Engineer: The target is a DUF3291 domain-containing protein from Acidimicrobiales: MAHLAEFNIARLHHPLDAEQNAEFVAALEPINAIAEATPGFVWRLTAESGASASYVDVAEIDDPNVIVNFSIWEDLESFRHFLTKSGHGAYLRRRRDWFETPTEANVVCWWIDEGDHPTVAEALARLCTLRVSGPTEQGWPLTHPFVPRPPMNRDPAPRLLPEL

The starting nanobody, numbered sequentially, is: QVQLVESGGGSVQPGESLRLSCQASGRTFSKLVMAWYRQAPGKQRELVARIETNGSTDYGDSAWGRFTISRDNTRNTVYLQMTSLNVEDTAVYYCNGESLKLRGGDDLVLYWGRGTQVTVSS

Predicted structure:
């Protein structure tokens, strides 16, 4: 019913094709293959070629050294299982070799209805709300998860037409 | 640079309506995601409503069913129509502009108005 959306950004010290990033780049396909094989995987942002989202030209990103990752999972347990199974921890421990230390929240999660696909623009807006308000149902960090809500169609409510 | 100026705040009784306006200066208004946030004393600033450049809207739980956000790109103005106000809506309401383009790091660029007070008292 509700699926987990997880979006993160990170800024490289050097351009993606620099030699300093060779080990990071080499890991992209293997880690993405593990994600896609993990029970509960639903979707991830890819380039048109099927390559990693690290190669996607995102209209919202003016800085070529900023990398996005965006994925959808059936639940939080499935995503956490992927992180454990992939050996992602080894790459997380070395992330400062490739990426700058963020000064604000750079990971945001939220629940979406099954079949919905948010955009990068929507994900960035939720990251903004997380930075401004802290964790809310609009967006939360992995360290402060929210439970799924019942499915909602949150357009303007049926009773919003004021007769003024 | 973008400057945001809110208006329309004031004191009302429970059940009444108010309309907030936010006038933006600058040439990039149509490329900003616009939002209203509010902050009551002792509470965190919370999202009330957001409207994207394409007109898509999203609402915080406290606003759902009662508030409507809209924008007029030709007047560089965003509105918040508030109805069925109650005491819990008492707060300073802030206009917010969000550039969704990352620049010079991993920071999103945010613009804030000075805020307008809304007071609901019986």
């Amino acid at each position: 019913m509700a699926h987990l959306a997880e979006f993160n950004i990170a800024r490289l010290h050097h351009p993606l094709d620099a030699e300093q990033n060779a080990e990071f780049v080499a890991a992209l396909e293997p880690i993405n293959a593990i994600a896609e094989a993990t029970p509960g995987f639903v979707w991830r942002l890819t380039a048109e070629s099927g390559a990693s989202a690290s190669y996607v030209d995102v209209a919202e990103i003016d800085d070529p050294n900023v990398i996005v990752n965006f994925s959808i999972w059936e639940d939080l347990e499935s995503f956490r299982h992927f992180l454990t199974k992939s050996g992602h921890g080894a790459y997380l421990r070395r992330r400062r070799d490739w990426f700058e230390t963020p000064t604000e929240a750079n990971v945001v999660c939220w629940w979406i209805d099954e079949g919905d696909h948010p955009t990068v623009a929507e994900a960035l807006a939720r990251l903004c709300t997380l930075r401004v308000s802290g964790p809310t149902e609009q967006g939360w960090p992995l360290t402060h998860p929210f439970v799924p809500r019942p499915p909602m169609n949150r357009d303007p409510a049926p009773r919003l037409l004021p007769e003024l | 640079q973008v400057q945001l100026v809110e208006s329309g705040g004031g004191s009302v009784q429970p059940g009444e309506s108010l309309r907030l306006s936010c006038q933006a200066s600058g040439r990039t208004f149509s490329k900003l995601v616009m939002a209203w946030y509010r902050q009551a004393p002792g509470k965190q600033r919370e999202l009330v409503a957001r409207i994207e450049t394409n007109g898509s809207t999203d609402y915080g739980d406290s606003a759902w069913g009662r508030f409507t956000i809209s924008r007029d790109n030709t007047r560089n103005t965003v509105y918040l129509q508030m109805t069925s106000l109650n005491v819990e809506d008492t707060a300073v309401y802030y206009c917010n502009g969000e550039s969704l383009k990352l620049r010079g790091g991993d920071d999103l660029v945010l613009y804030w108005g000075r805020g307008t007070q809304v007071t609901v008292s019986s």

Analyst: Every structure and binding outcome here is a computational prediction, not a measurement.

Engineer: The binder's Y59, in CDR2, touches target R154 and P156, while L100, in CDR3, packs against target A121 and L124. Is Y59L with L100D a predicted downgrade?

Analyst: Yes, a large one, with no reliable pose. Burying a charge against nonpolar residues is a plausible cause, but neither mutation is isolated.

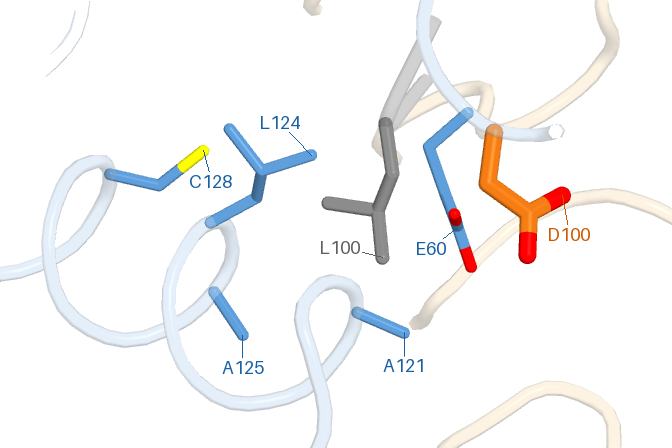
L100D on the earlier pose near target A121 and L124, with the old side chain gray, the new orange and target residues blue. In every panel, a dashed line is a polar contact in that particular model; only those that persist from model to model count as bonds in the text.

Engineer: CDR3's L108 touches target C128. Is L108F predicted to be better, worse or tied?

Analyst: Better, and it becomes the baseline. The ring reaches target L124, L127, C128 and R131, probably covering more of the helix's nonpolar surface.

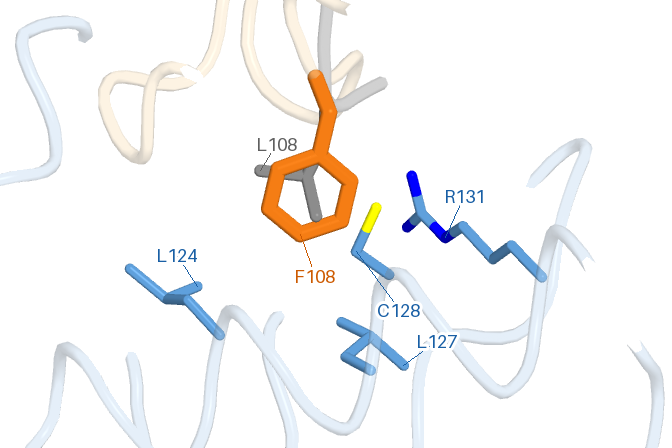
L108F beside target L124, L127, C128 and R131.

Engineer: F108 covers that patch, and CDR3's L102 rests on target I61. Would L102H with F108W make the modelled complex more or less stable?

Analyst: Much less stable, with no dependable pose. Histidine may be too polar for I61, or tryptophan too bulky.

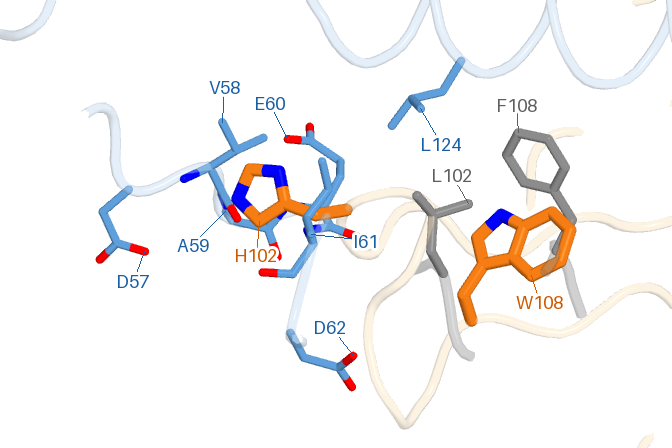
L102H and F108W on the earlier pose near target I61, D62 and L124.

Engineer: Y59's backbone now hydrogen-bonds to target Q138, and L100 touches target E60, A121, L124 and A125. Does Y59W with L100I retain, exceed or fall short of the baseline's predicted binding?

Analyst: It falls short. W59 keeps the bond, but I100 only grazes E60 and L124, suggesting that isoleucine's earlier branching fits poorly.

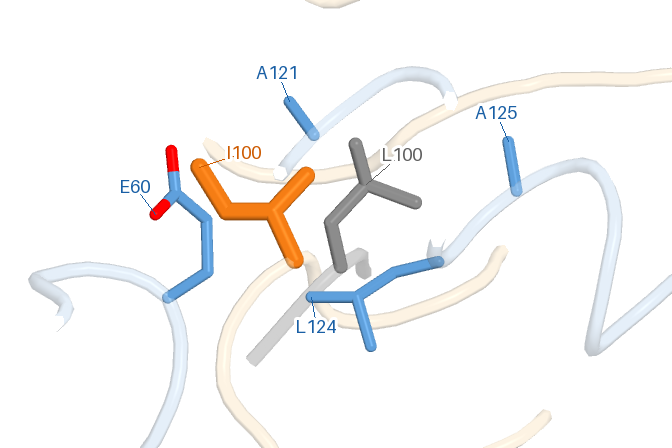
L100I near target E60, A121, L124 and A125.

Engineer: CDR3's G105 brushes target R11, D63 and V66. Is G105P a predicted step down?

Analyst: No, a lateral move, so glycine stays. Proline meets target I9, A10 and R11 and gains a backbone bond to R131, but the binder's D106 loses its own. The gains and losses may cancel.

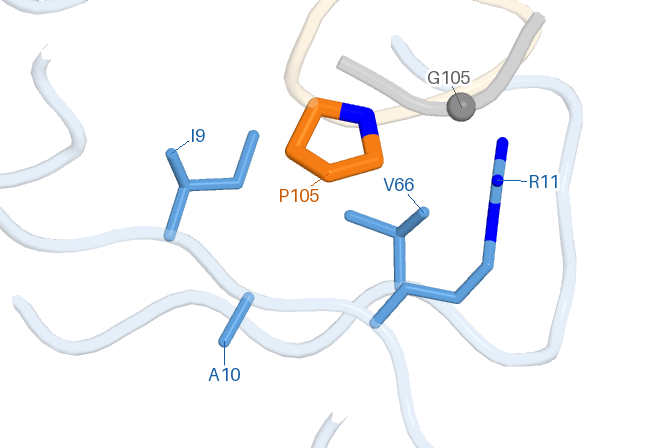
G105P by target I9, A10 and R11, with the old binder overlaid on the new pose.

Engineer: CDR2's R50 lies against target A125, near R126, and hydrogen-bonds to T129 and Q138. How would you tag R50I's prediction?

Analyst: Far worse, with no credible pose. Isoleucine cannot make those side-chain bonds, which probably anchor CDR2.

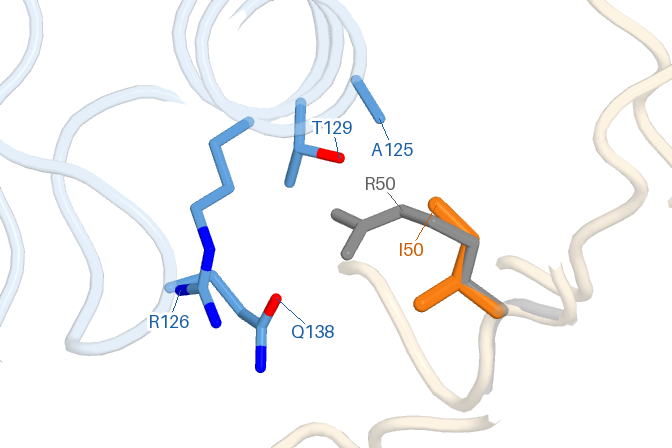
R50I on the earlier pose near target A125, T129 and Q138.

Engineer: Back at G105, lightly touching target R11, D63 and V66, what does G105D do to predicted stability?

Analyst: It drops sharply, and no convincing pose emerges. Since proline is tolerated, repulsion from D63 seems likelier than lost flexibility.

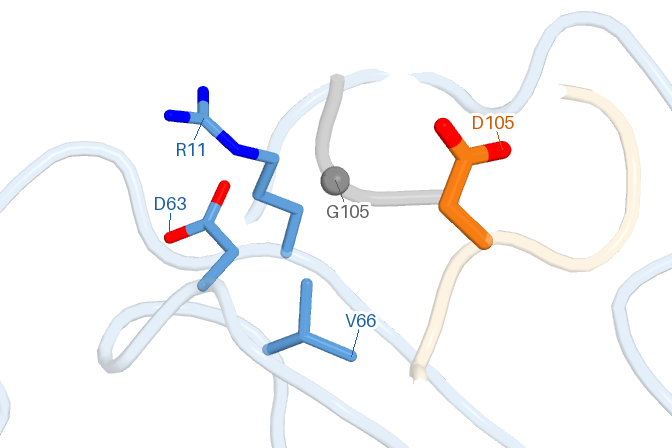
G105D on the earlier pose near target R11, D63 and V66.

Engineer: CDR2's N54 has no steady contact, and CDR3's D106 makes a backbone bond to target R131. Does N54G with D106L retain the predicted binding?

Analyst: It exceeds it, and both mutations carry forward. L106 keeps the bond and adds packing against target I9, A10, R11 and V66. G54 makes no lasting contact, so nonpolar burial at 106 is the likelier, though unisolated, cause.

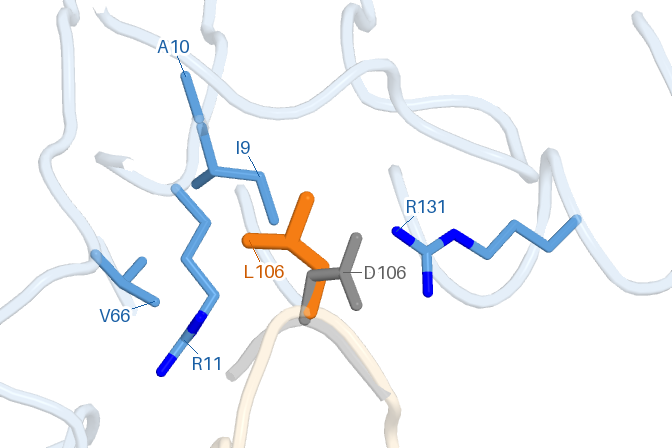
D106L beside target I9, A10, R11, V66 and R131.

Engineer: CDR2's S56 lacks a steady partner, and CDR3's E98 touches target C128. Is S56K with E98L a predicted downgrade?

Analyst: No, an upgrade, and the new baseline. K56 forms a salt bridge with target E122, and L98 lies against A125 and C128. Either could help.

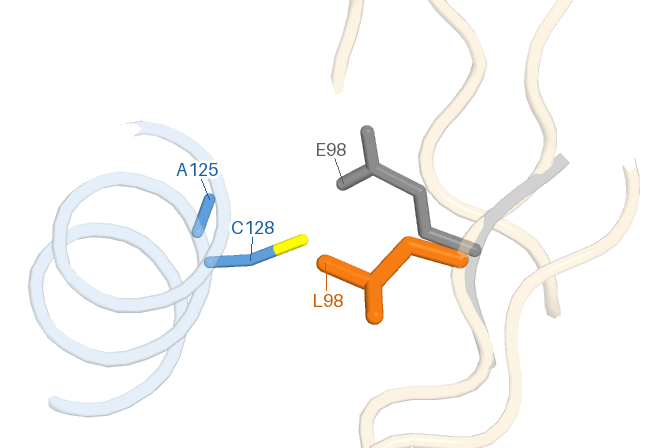
E98L beside target A125 and C128.

Engineer: CDR3's G104 skims target R11 and D63. Is G104K better, worse or tied in the predictions?

Analyst: Tied, so the baseline stands. Lysine finds no steady partner, even in D63, and perhaps faces solvent.

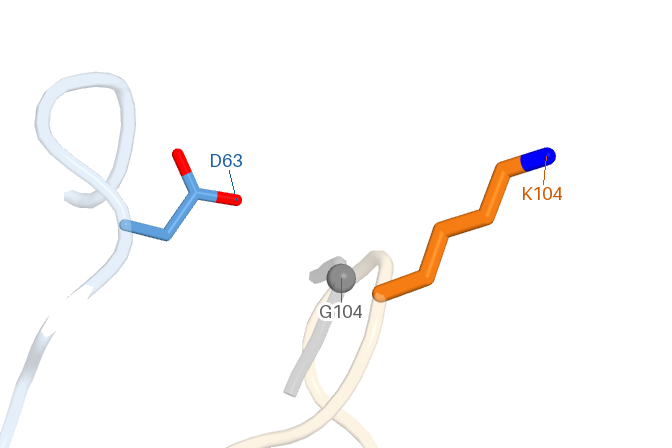
G104K near target D63.

Engineer: K56 pairs with target E122, and L98 touches target A125 and C128. Would K56G with L98S change the modelled stability?

Analyst: It stays about equal, and the baseline is unchanged. Both positions lose their contacts, but the binder's L100 picks up A125 and C128, perhaps compensating. Neither K56 nor L98 looks essential.

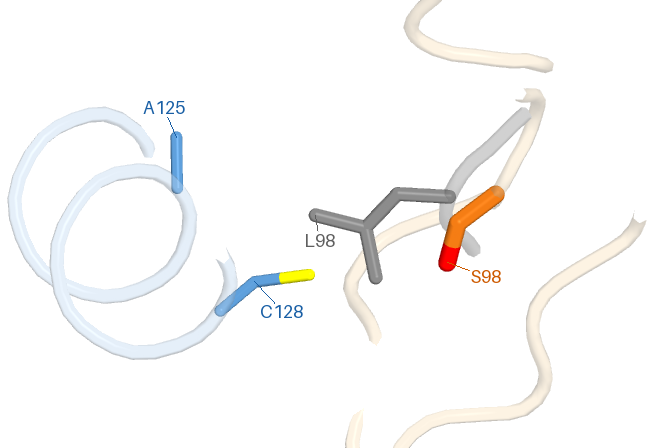
L98S near target A125 and C128.

Engineer: L98 has those same partners, and L106 sits against target I9, A10, R11 and V66. Does L98K with L106Q match the baseline's predicted binding?

Analyst: It falls far short. K98 keeps its contacts, but Q106 loses V66, and the binder's K101 loses its salt bridge to target D62. Either new side chain may be too polar for its nonpolar surroundings.

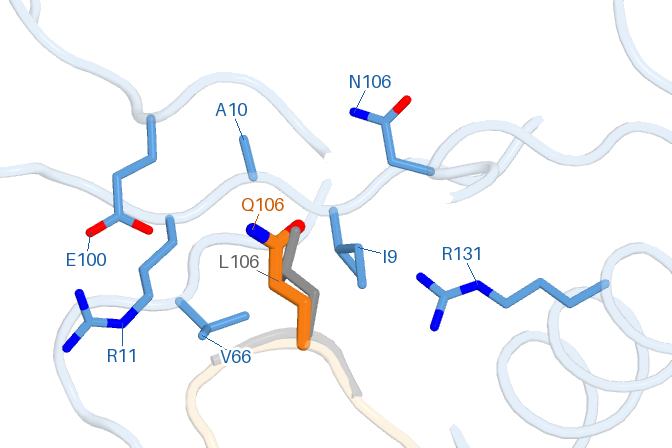
L106Q near target I9, A10, R11 and V66.

Engineer: CDR2's E52 sits near the like-charged target E122, and L100 touches target E60, A121 and L124. Is E52R with L100R a predicted downgrade?

Analyst: Yes, a large one, and the pose changes. R52 pairs with target D57 and D62, and R100 with D63. That acidic loop may draw the arginines away from the helix.

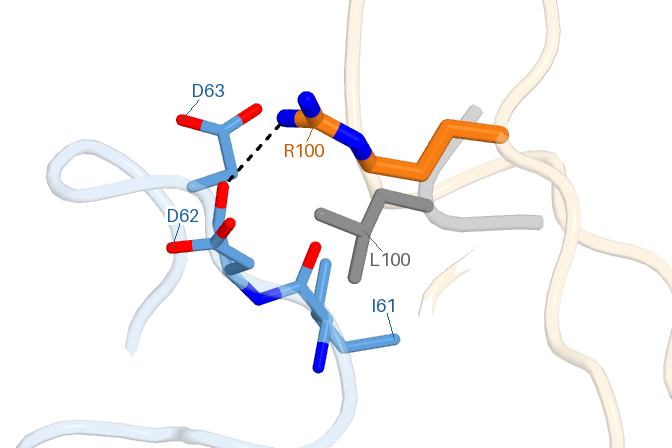
L100R by target I61, D62 and D63, with the old binder overlaid on the new pose.

Engineer: In CDR3, D107 lies near target E104, and L110 touches target C128. Which tag does D107E with L110Q get?

Analyst: A predicted tie, so neither is kept. E107 grazes target R131 and Q110 still touches C128, suggesting tolerant positions.

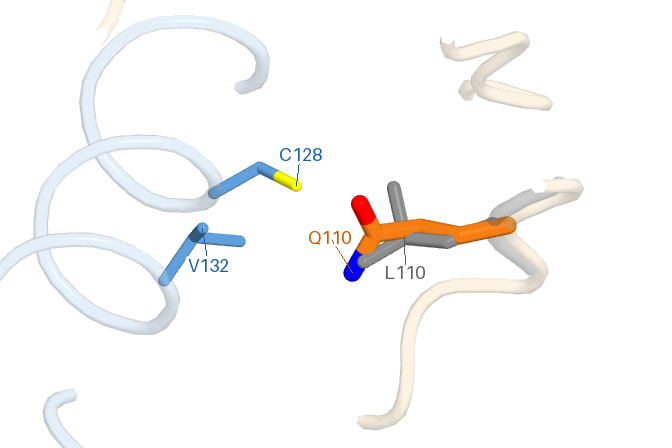
L110Q near target C128 and V132.

Engineer: E52 still neighbors target E122. Would E52D make the modelled complex more or less stable?

Analyst: About equally stable, so glutamate stays. The shorter side chain has no steady contact, which suggests the repulsion costs little.

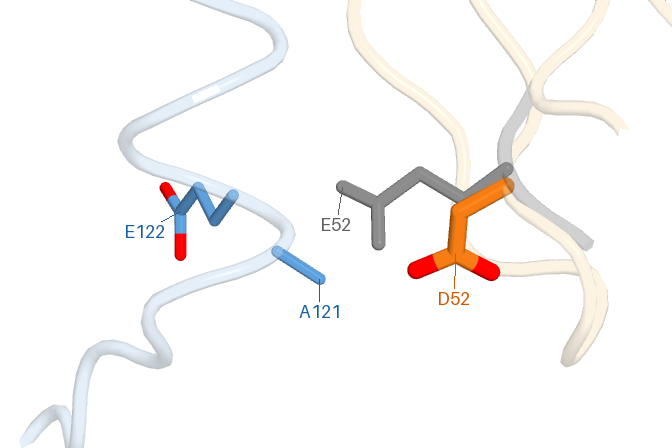
E52D near target A121 and E122.

Engineer: R50 hydrogen-bonds to target A125, T129 and Q138, while CDR2's D58 forms a salt bridge with target R126 and bonds to Q138. Does R50F with D58P retain the predicted binding?

Analyst: It falls far short. F50 rests on A125 and R126, and P58 on target E122, but their polar bonds vanish, as does the bond from the binder's Y37 to T129. Packing apparently cannot replace that network.

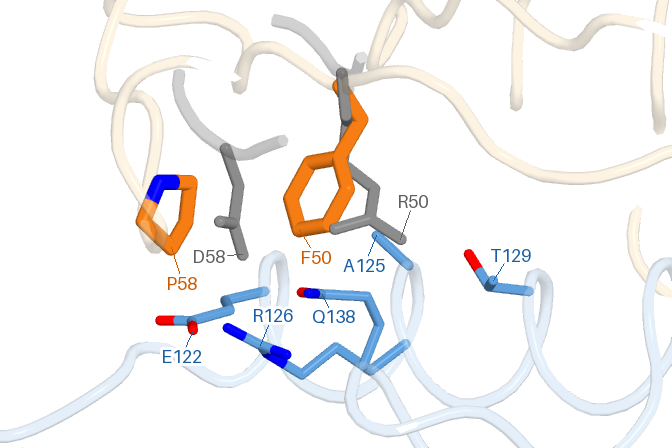
R50F and D58P near target E122, A125, R126, T129 and Q138.

Engineer: L98 touches target A125 and C128, and F108 covers target L124, L127, C128 and R131. Is L98V with F108W a predicted step down?

Analyst: No, a lateral move, and neither is kept. V98 only brushes C128, while W108 keeps all four partners. That points to L102H in the earlier tryptophan mutant, although the baseline differs.

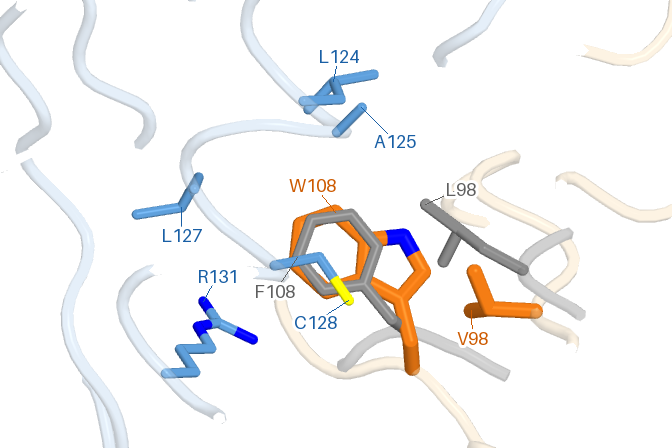
L98V and F108W near target L124, A125, L127, C128 and R131.

Engineer: Which design comes out best?

Analyst: The baseline carrying N54G, S56K, E98L, D106L and L108F, with a confidently modelled interface and far better predicted binding than the start: QVQLVESGGGSVQPGESLRLSCQASGRTFSKLVMAWYRQAPGKQRELVARIETGGKTDYGDSAWGRFTISRDNTRNTVYLQMTSLNVEDTAVYYCNGLSLKLRGGLDFVLYWGRGTQVTVSS

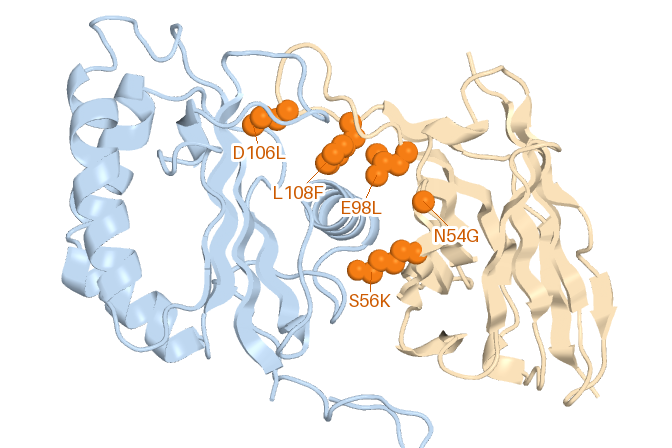
The final complex, with the target pale blue, the binder pale orange and changed side chains as orange spheres.

Engineer: What does this target want from a binder?

Analyst: The predictions favor nonpolar CDR3 side chains: an aromatic at 108 and leucine at 100 against the helix around target L124, leucine at 106 against target I9 and V66, and leucine at 102 against target I61. The evidence for 100, 102 and 106 comes only from paired mutations.

They also favor a polar CDR2 anchor, with R50 bonding to target T129 and Q138 and, less certainly, D58 pairing with target R126. The binder's K101 pairs with target D62, and framework Y37 and W112 cover target V132, though none of these three is varied.

Binder positions 56, 104, 107 and 110 look more forgiving, as does 98 with uncharged residues. The predictions disfavor nonpolar replacements for R50 and aspartate at 105, and probably charge at 100 or polar side chains at 102 and 106.